# Notebook: nanobody variants against a Fido domain-containing protein

The target is a Fido domain-containing protein from Burkholderiales, possibly one domain of a longer chain.

Target sequence: MNLFCVEPDALLLLHEESLGEQGANSGPCDDALLEAALSHPLHLAVARPVDIADVAAAYACGILRYRPFAVGNERVALLAMGLFLYLNDWRLEAPPQEAADVIWQTSAAILDEPGLANWVRSYL

Starting nanobody, numbered sequentially along the chain: QVQLVESGGGLVQPGGSLRLSCAASGSTFIPLYMGWYRQAPGKQRELVAHISLRGKTTYADSVKGRFTISRDNAKNTVYLQMNSLKPEDTAVYYCNERGVRLDPENFFGFKAYDSWGQGTQVTVSS

Predicted starting complex, target first:
Amino acid sequence: MNLFCVEPDALLLLHEESLGEQGANSGPCDDALLEAALSHPLHLAVARPVDIADVAAAYACGILRYRPFAVGNERVALLAMGLFLYLNDWRLEAPPQEAADVIWQTSAAILDEPGLANWVRSYL
Amino acid sequence: QVQLVESGGGLVQPGGSLRLSCAASGSTFIPLYMGWYRQAPGKQRELVAHISLRGKTTYADSVKGRFTISRDNAKNTVYLQMNSLKPEDTAVYYCNERGVRLDPENFFGFKAYDSWGQGTQVTVSS
């Protein structure tokens, strides 16, 4: 598979920037949980044929499942999904409220990982 | 905005070496990937190599074992060491950066920026 991957370093930097100077006091990232979260999309791609939407959803769901950050895991899940799509030459354009809603629904287990993948696919 | 400036191209004999460098300036973006592409006359632009923020490298099959990409994050610079050059390596070489920054008004909360240099000519001829 010749896909660009989202690296933990990118998420750490963006997450720290999103919290500003006060974010340094908001609690640490659990590096082991972050690595586990980012392993999920890689394991999925090895296990069966997947498309770009499946992998994008797996990035978000990995973060939401393992919750490696003290705060802002939903924001990081959205960032990870979007970064993966951008890095692989997809420009997903959806209403901003819709993206927030689907991440919230996924975090609350109302929407499952295949459901999130179908949402991504509908905008590809 | 990000400006990418390539240097190090030139004329070299087969079997020779060149080192390309590309400095990025003016960026508030996180450079997720930096890389080199090339375009020979009459051909499409093709990937030569890219390197991620944490240093993971990918090479085109045609250059594996001969070219080495590296980056200096402190100087915001990417390098391409080209050894054992062949006439088929003749092309204009372009530096590329795939960068992002936070943007709360954007759909995913970030703004992406694909930047390209103007290119540097590499000619391998006897």
């Amino acid at each position: 598979m010749n896909l660009f991957c989202v690296e933990p370093d990118a998420l750490l930097l963006l997450h720290e920037e999103s919290l500003g100077e006060q974010g340094a006091n908001s609690g640490p990232c659990d590096d082991a949980l972050l690595e586990a979260a980012l392993s999920h999309p890689l394991h999925l791609a090895v296990a069966r044929p997947v498309d770009i939407a499946d992998v994008a959803a797996a990035y978000a769901c990995g973060i939401l499942r393992y919750r490696p950050f003290a705060v802002g895991n939903e924001r990081v899940a959205l960032l990870a999904m979007g970064l993966f799509l951008y890095l692989n030459d997809w420009r997903l354009e959806a209403p901003p409220q819709e993206a927030a809603d689907v991440i919230w629904q996924t975090s609350a287990a109302i929407l499952d990982e295949p459901g999130l993948a179908n949402w991504v696919r509908s905008y590809l | 905005q990000v400006q990418l400036v390539e240097s190090g191209g030139g004329l070299v004999q087969p079997g020779g070496s060149l080192r390309l460098s590309c400095a990025a300036s003016g960026s508030t973006f996180i450079p997720l990937y930096m890389g080199w592409y090339r375009q020979a006359p009459g051909k499409q632009r093709e990937l030569v190599a890219h390197i991620s923020l944490r240093g993971k490298t990918t090479y085109a099959d045609s250059v594996k074992g001969r070219f080495t990409i590296s980056r200096d994050n402190a100087k915001n610079t990417v390098y391409l060491q080209m050894n054992s050059l062949k006439p088929e390596d003749t092309a204009v070489y372009y530096c590329n950066e795939r960068g992002v920054r936070l943007d709360p008004e954007n759909f995913f909360g970030f703004k992406a920026y694909d930047s390209w240099g103007q290119g540097t000519q590499v000619t391998v001829s006897s």

Every structure and every outcome below is a prediction model's view of the interface; nothing here was measured at the bench.

Variant 1. The edit was L102->Q, in CDR3 of the binder. My guess is that L102->Q greatly weakens the predicted binding. In the starting design, L102 lay against the target's L14, E17, S18 and L79. The model could not place Q102 dependably, so there are no new contacts to read. A likely reason is that glutamine, though similar in size, is polar and gives up the greasy contact with L14 and L79. The starting design stayed as the incumbent, the best design so far.

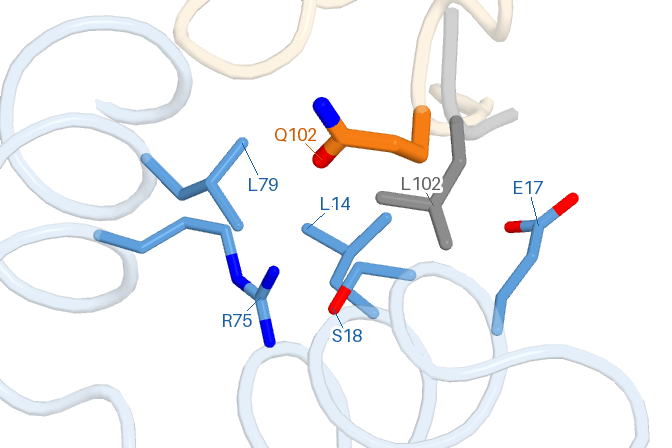
L102->Q, with the old side chain in gray, the new one in orange and target residues L14, E17, S18, R75 and L79 in blue. Each close-up shows one of several predicted models, with close polar atoms joined by dashes; the description keeps to bonds found in a majority of the models.

Variant 2. The edit was R98->Y, near the start of CDR3. What R98->Y does to the predicted binding is weaken it. R98 had paired its positive charge with the target's D89, and its side chain had hydrogen-bonded to the backbone of the target's Y86 and L87. Y98 only grazed L87, and the whole pose shifted. Elsewhere, binder L32 exchanged L87 for D9, and I30 lost L13 and L14. The lost charge pairing probably matters, since tyrosine cannot replace it. The incumbent was unchanged.

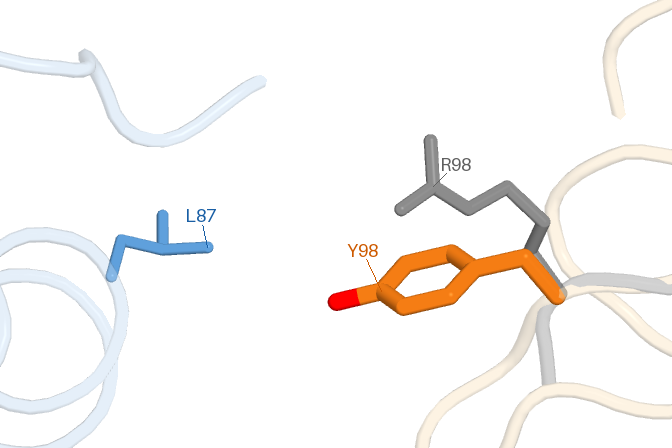
R98->Y, the old binder laid onto the new pose, with target residue L87.

Variant 3. The edit was S52->D, in CDR2. The S52->D variant's predicted grip on the target is far looser than before. S52 had hydrogen-bonded to the target's E7. With D52 the model gave no trustworthy placement, so what replaced that bond is unknown. The simplest inference is charge: aspartate and E7 are both negative and should repel each other, whereas serine is small, neutral and able to hydrogen-bond. The edit was dropped.

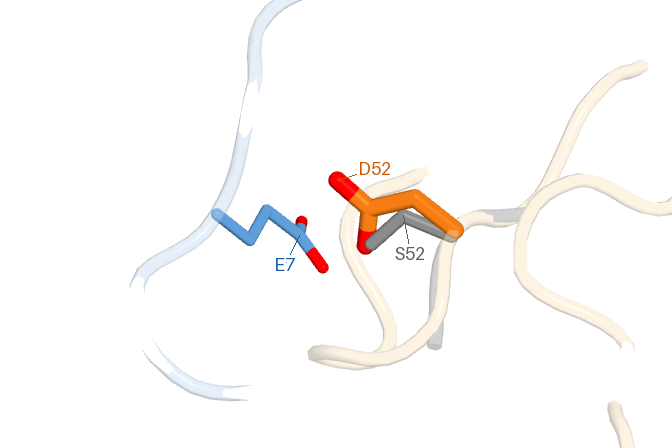
S52->D, the variant laid onto the earlier design's pose, with target residue E7.

Variant 4. The edit was G109->D, in CDR3 between F108 and F110. With G109->D, the binder is predicted to bind the target less tightly. G109 had merely brushed the target's L79, and D109 made no lasting contact at all, so the position's own contacts do not explain the result. The changes lay elsewhere: R98 lost its bond to the backbone of Y86, V100 lost L83, and F107 lost L92, while L32 gained L83. Perhaps a charged side chain in place of glycine disturbed the loop. The edit was not kept.

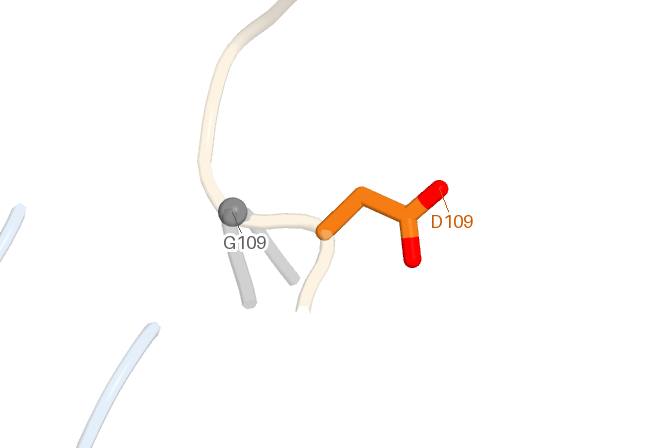
G109->D, with no target residue close enough to be drawn.

Variant 5. The edit was L53->F, in CDR2. My guess is that L53->F strengthens the predicted binding. L53 had rested on the target's D9. F53 kept that contact, and its backbone now hydrogen-bonded to E7. The neighboring R54, already in a salt bridge with D9, also came to pack against it. Phenylalanine's larger side chain may simply cover more of this patch, though the new hydrogen bond belongs to the backbone and not to the ring. F53 was carried forward in the new incumbent.

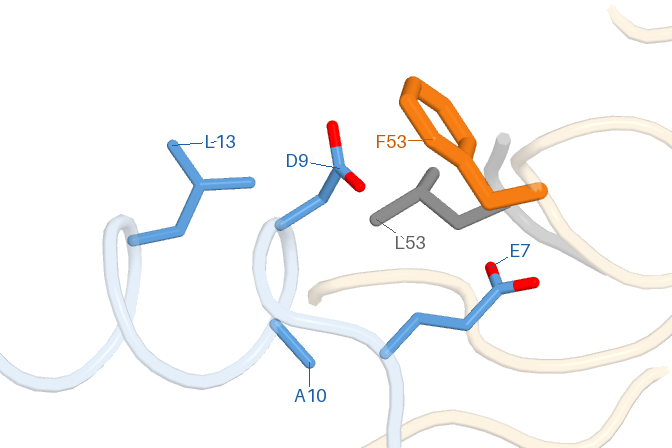
L53->F, with target residues E7, D9, A10 and L13.

Variant 6. The edits were Y33->F/V100->G/F107->E, one in CDR1 and two in CDR3. What Y33->F/V100->G/F107->E does to the predicted binding is weaken it severely. Y33 had packed on the target's F4 and L87 and hydrogen-bonded to the backbone of C5. V100 had sat among L14, L83 and Y86, and F107 among L92, A94, P95, A99 and W119. None of the three replacements could be placed reliably. Glycine certainly removes the side chain that filled V100's spot, but the trio was tested together and the blame cannot be divided. The incumbent stood.

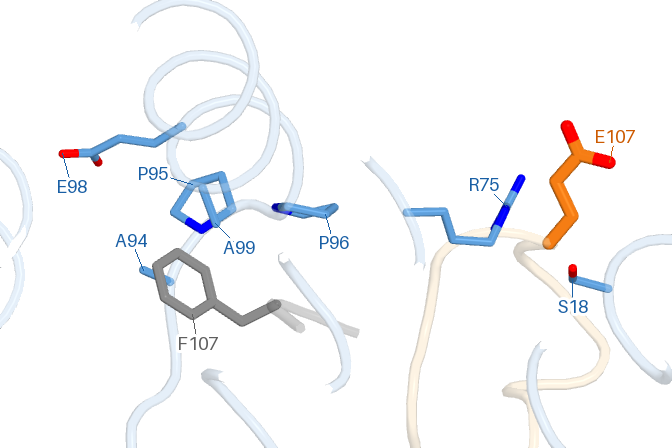
F107->E, the variant laid onto the earlier design's pose, with target residues S18, R75, A94, P95, P96, E98 and A99.

Variant 7. The edit was L102->Y, at the CDR3 position already tried as glutamine. The L102->Y variant's predicted grip on the target is tighter than before. L102 had packed on L14, E17 and S18. Y102 kept E17 and S18, exchanged L14 for R75, and formed a backbone hydrogen bond to E17. The gain came despite the loss of F53's backbone bond to E7. Tyrosine plausibly suits this mixed patch because it is both large and partly polar, while glutamine offers polarity without the ring. Y102 joined F53 in the new incumbent.

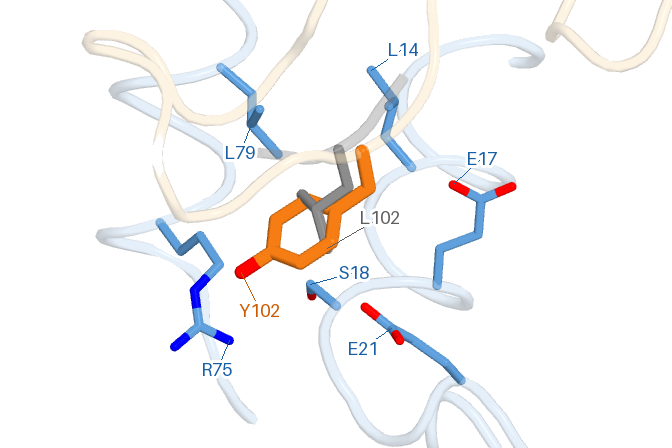
L102->Y, with target residues L14, E17, S18, E21, R75 and L79.

Variant 8. The edits were Y33->H/K56->Y/F107->E, in CDR1, CDR2 and CDR3 respectively. With Y33->H/K56->Y/F107->E, the binder is predicted to bind the target more tightly. H33 stayed on F4 and L87 but lost the bond to the backbone of C5. K56 had skimmed C5 and E7, and Y56 skimmed only E7. E107 changed most: it left the greasy group of L92, P95, P96, A99 and W119, and its side chain hydrogen-bonded to the backbone of E93 and A94. F53's backbone bond to E7 returned, and F108 gained M81 and A99. Glutamate's polarity fits those new bonds, but no single edit can claim the gain. All three were carried forward.

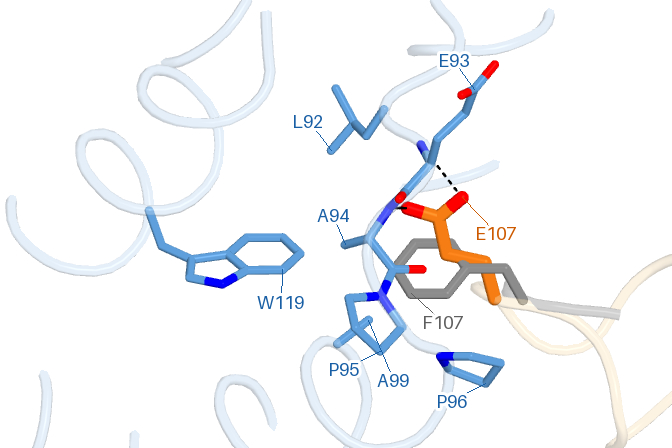
F107->E, with target residues L92, E93, A94, P95, P96, A99 and W119.

Variant 9. The edit was E105->W, in CDR3. My guess is that E105->W leaves the predicted binding about unchanged. E105 had only touched the edge of the target's P96, and W105 settled against nothing. Even a change from a small charged side chain to a large aromatic one mattered little, which suggests that this position lies at the margin of the interface. The incumbent kept E105.

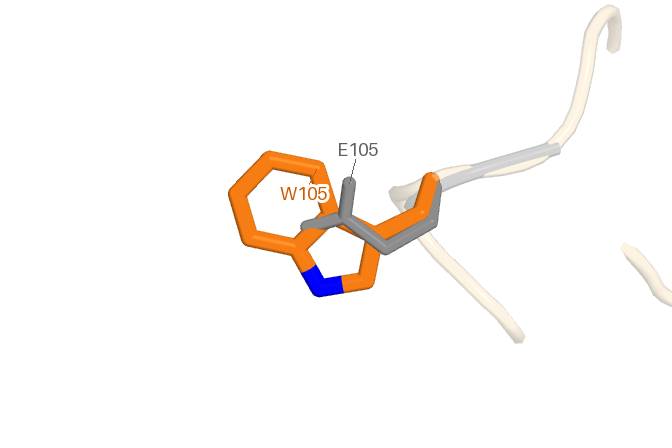
E105->W, with no target residue close enough to be drawn.

Variant 10. The edit was Y56->L, in CDR2. What Y56->L does to the predicted binding is leave it about as it is. Y56 had grazed the target's E7, and L56 did the same. With so little contact on either side of the change, losing the aromatic ring and its hydroxyl seems to have cost nothing noticeable. The incumbent kept Y56.

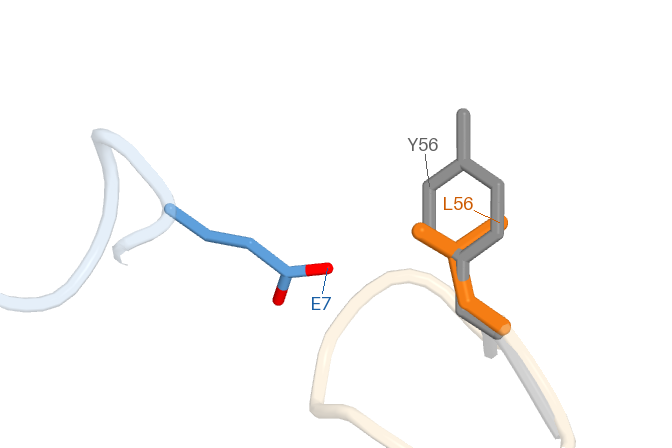
Y56->L, with target residue E7.

Variant 11. The edits were L32->P/Y102->F/E107->F, one in CDR1 and two in CDR3. The L32->P/Y102->F/E107->F variant's predicted grip on the target is far looser than before. L32 had packed on Y86 and L87. Y102 had packed on E17, S18 and R75, with a side-chain hydrogen bond to R75 and a backbone one to E17. E107 had bonded to the backbone of E93 and A94. None of the new side chains could be placed with any assurance. Phenylalanine lacks the hydroxyl of Y102 and the polar group of E107, but proline came in at the same time, so the cause stays open. The incumbent was unchanged.

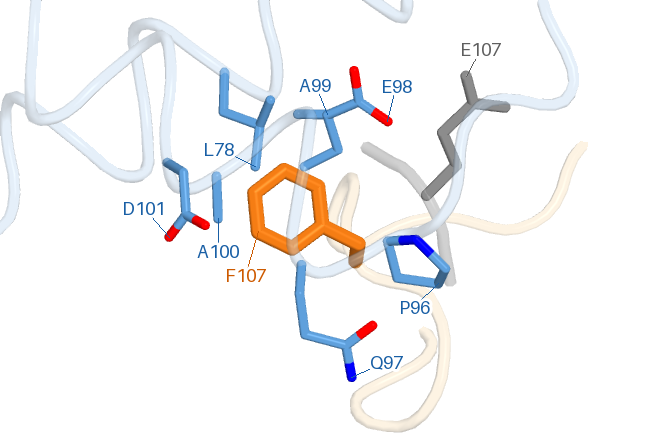
E107->F, the variant laid onto the earlier design's pose, with target residues L78, P96, Q97, E98, A99, A100 and D101.

Variant 12. The edit was F108->Q, in CDR3. With F108->Q, the binder is predicted to bind the target less tightly. F108 had packed against L78, M81, G82, L85, L92 and A99, a largely greasy surface. Q108 made only light contact with L79, G82, Y86, R91 and L92. E107 also lost its bonds to the backbone of E93 and A94, while Y102 gained L79. The likely reason is that a polar side chain is a poor substitute for a large aromatic one in such surroundings. The edit was dropped.

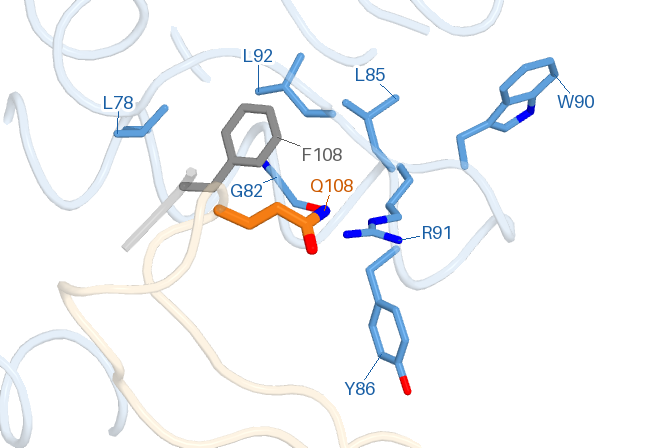
F108->Q, with target residues L78, G82, L85, Y86, W90, R91 and L92.

Variant 13. The edits were R54->Y/E107->F/A112->S, the first in CDR2 and the others in CDR3. My guess is that R54->Y/E107->F/A112->S greatly weakens the predicted binding. R54 had held D9 in a salt bridge and E7 by a backbone hydrogen bond; Y54 only packed, on E7, D9 and A10. F107 gave up the bonds to the backbone of E93 and A94 and returned to L92, A94, P95, A99 and W119. S112 stayed on Y86, as A112 had. F53 lost both E7 and D9. Tyrosine cannot supply arginine's charge, which may be part of the story, but the edits were not separated. The incumbent stood.

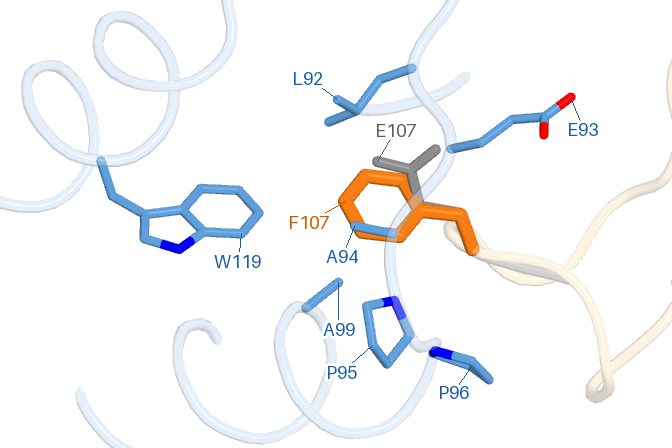
E107->F, with target residues L92, E93, A94, P95, P96, A99 and W119.

Variant 14. The edits were L32->P/R54->I/E107->F, in CDR1, CDR2 and CDR3. What L32->P/R54->I/E107->F does to the predicted binding is weaken it severely. At stake were L32's packing on Y86 and L87, R54's salt bridge with D9, and E107's bonds to the backbone of E93 and A94. The model settled on no reliable position for any replacement. Isoleucine carries no charge to pair with D9, yet here too the three edits cannot be told apart. Nothing was carried forward.

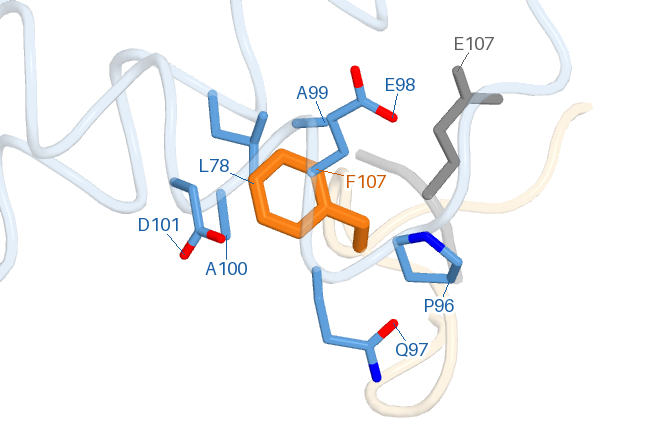
E107->F, the variant laid onto the earlier design's pose, with target residues L78, P96, Q97, E98, A99, A100 and D101.

Variant 15. The edit was Y102->L, in CDR3. The Y102->L variant's predicted grip on the target is looser than before. L102 packed on L14, E17, S18 and L79 and kept the backbone bond to E17, but it lost R75, both the packing and the side-chain hydrogen bond. V100 also lost L83, and E107 lost its contacts with E93. Leucine has no polar group to offer R75, which is probably part of the cost. The incumbent kept Y102.

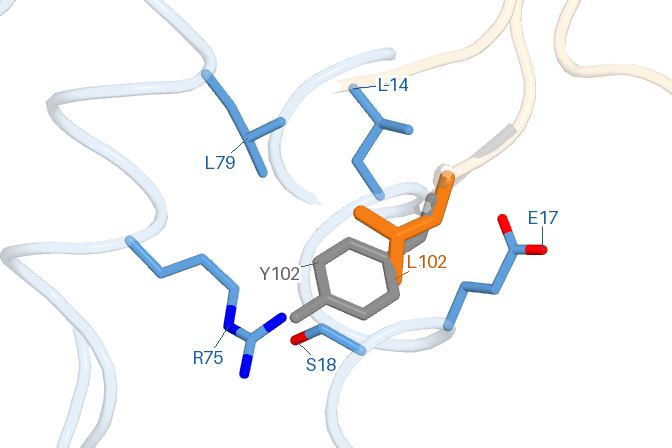
Y102->L, with target residues L14, E17, S18, R75 and L79.

Variant 16. The edit was A112->S, late in CDR3. With A112->S, the binder is predicted to bind the target about as tightly as before. A112 had packed on the target's Y86, and S112 did too. The two side chains are close in size, so the added hydroxyl seems to be tolerated without being useful. The incumbent kept A112.

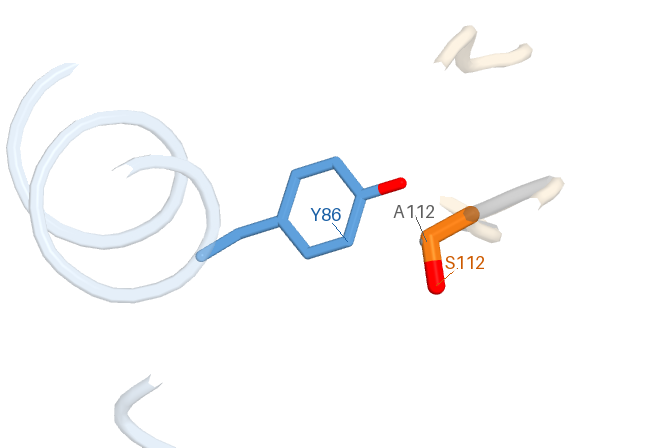
A112->S, with target residue Y86.

Variant 17. The edit was G99->Y, in CDR3 next to R98. My guess is that G99->Y greatly weakens the predicted binding. G99 had just brushed Y86, and Y99 found no lasting contact of its own. Other parts of the interface changed: F53 and R54 lost their backbone bonds to E7, and I30 lost A10, while L47 gained F4 and R98 bonded to the backbone of L87. A large side chain in place of glycine may have forced the loop to adjust, though the contacts do not prove it. The edit was dropped.

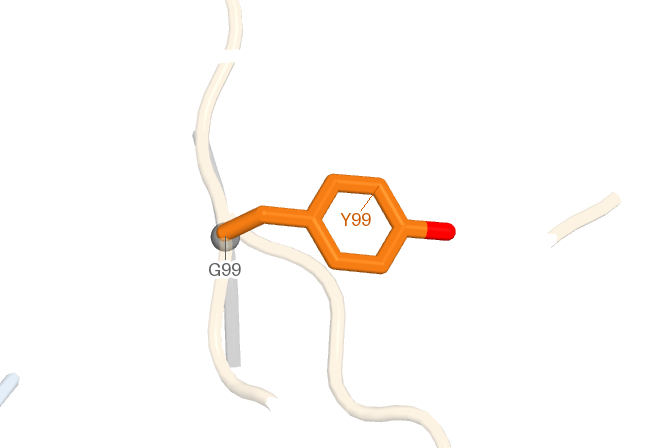
G99->Y, with no target residue close enough to be drawn.

That was the last variant. The best design overall was therefore the one reached at variant 8, which differs from the start by Y33->H, L53->F, K56->Y, L102->Y and F107->E. It is predicted to bind far better than the starting design.

Final sequence: QVQLVESGGGLVQPGGSLRLSCAASGSTFIPLHMGWYRQAPGKQRELVAHISFRGYTTYADSVKGRFTISRDNAKNTVYLQMNSLKPEDTAVYYCNERGVRYDPENEFGFKAYDSWGQGTQVTVSS

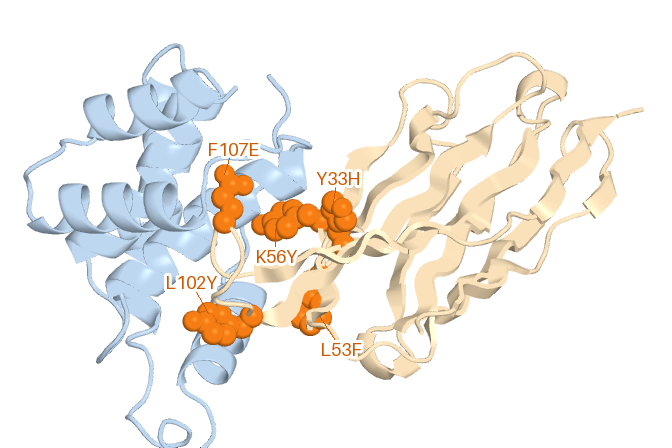
The whole final complex, with the target in pale blue, the binder in pale orange and the side chains that differ from the start as orange spheres.

What this target wants from a binder. The predictions favor a tyrosine at 102, beside E17, S18 and R75: leucine was weaker in both directions of the swap, and glutamine was far worse than leucine. They favor a large aromatic side chain at 108, facing the greasy surface around L78, L85 and L92, and phenylalanine over leucine at 53, by D9. Arginine at 98 looks valuable for its pairing with D89. At 52, near the negative E7, the small neutral serine is favored and aspartate is best avoided.

Other lessons are less certain. Arginine at 54, paired with D9, was replaced only alongside other edits, and each time the prediction fell sharply. The same holds for proline at 32 and glycine at 100, so keeping L32 and V100 is the cautious choice. Glutamate at 107 can bond to the backbone of E93 and A94, but it appeared in one failed trio as well as the successful one, and histidine at 33 was never tested alone. Glycines 99 and 109 are best left alone, since the one larger side chain tried at each was predicted to hurt. Positions 56, 105 and 112 tolerated the single edits tried there, so they offer freedom but, so far, little predicted gain.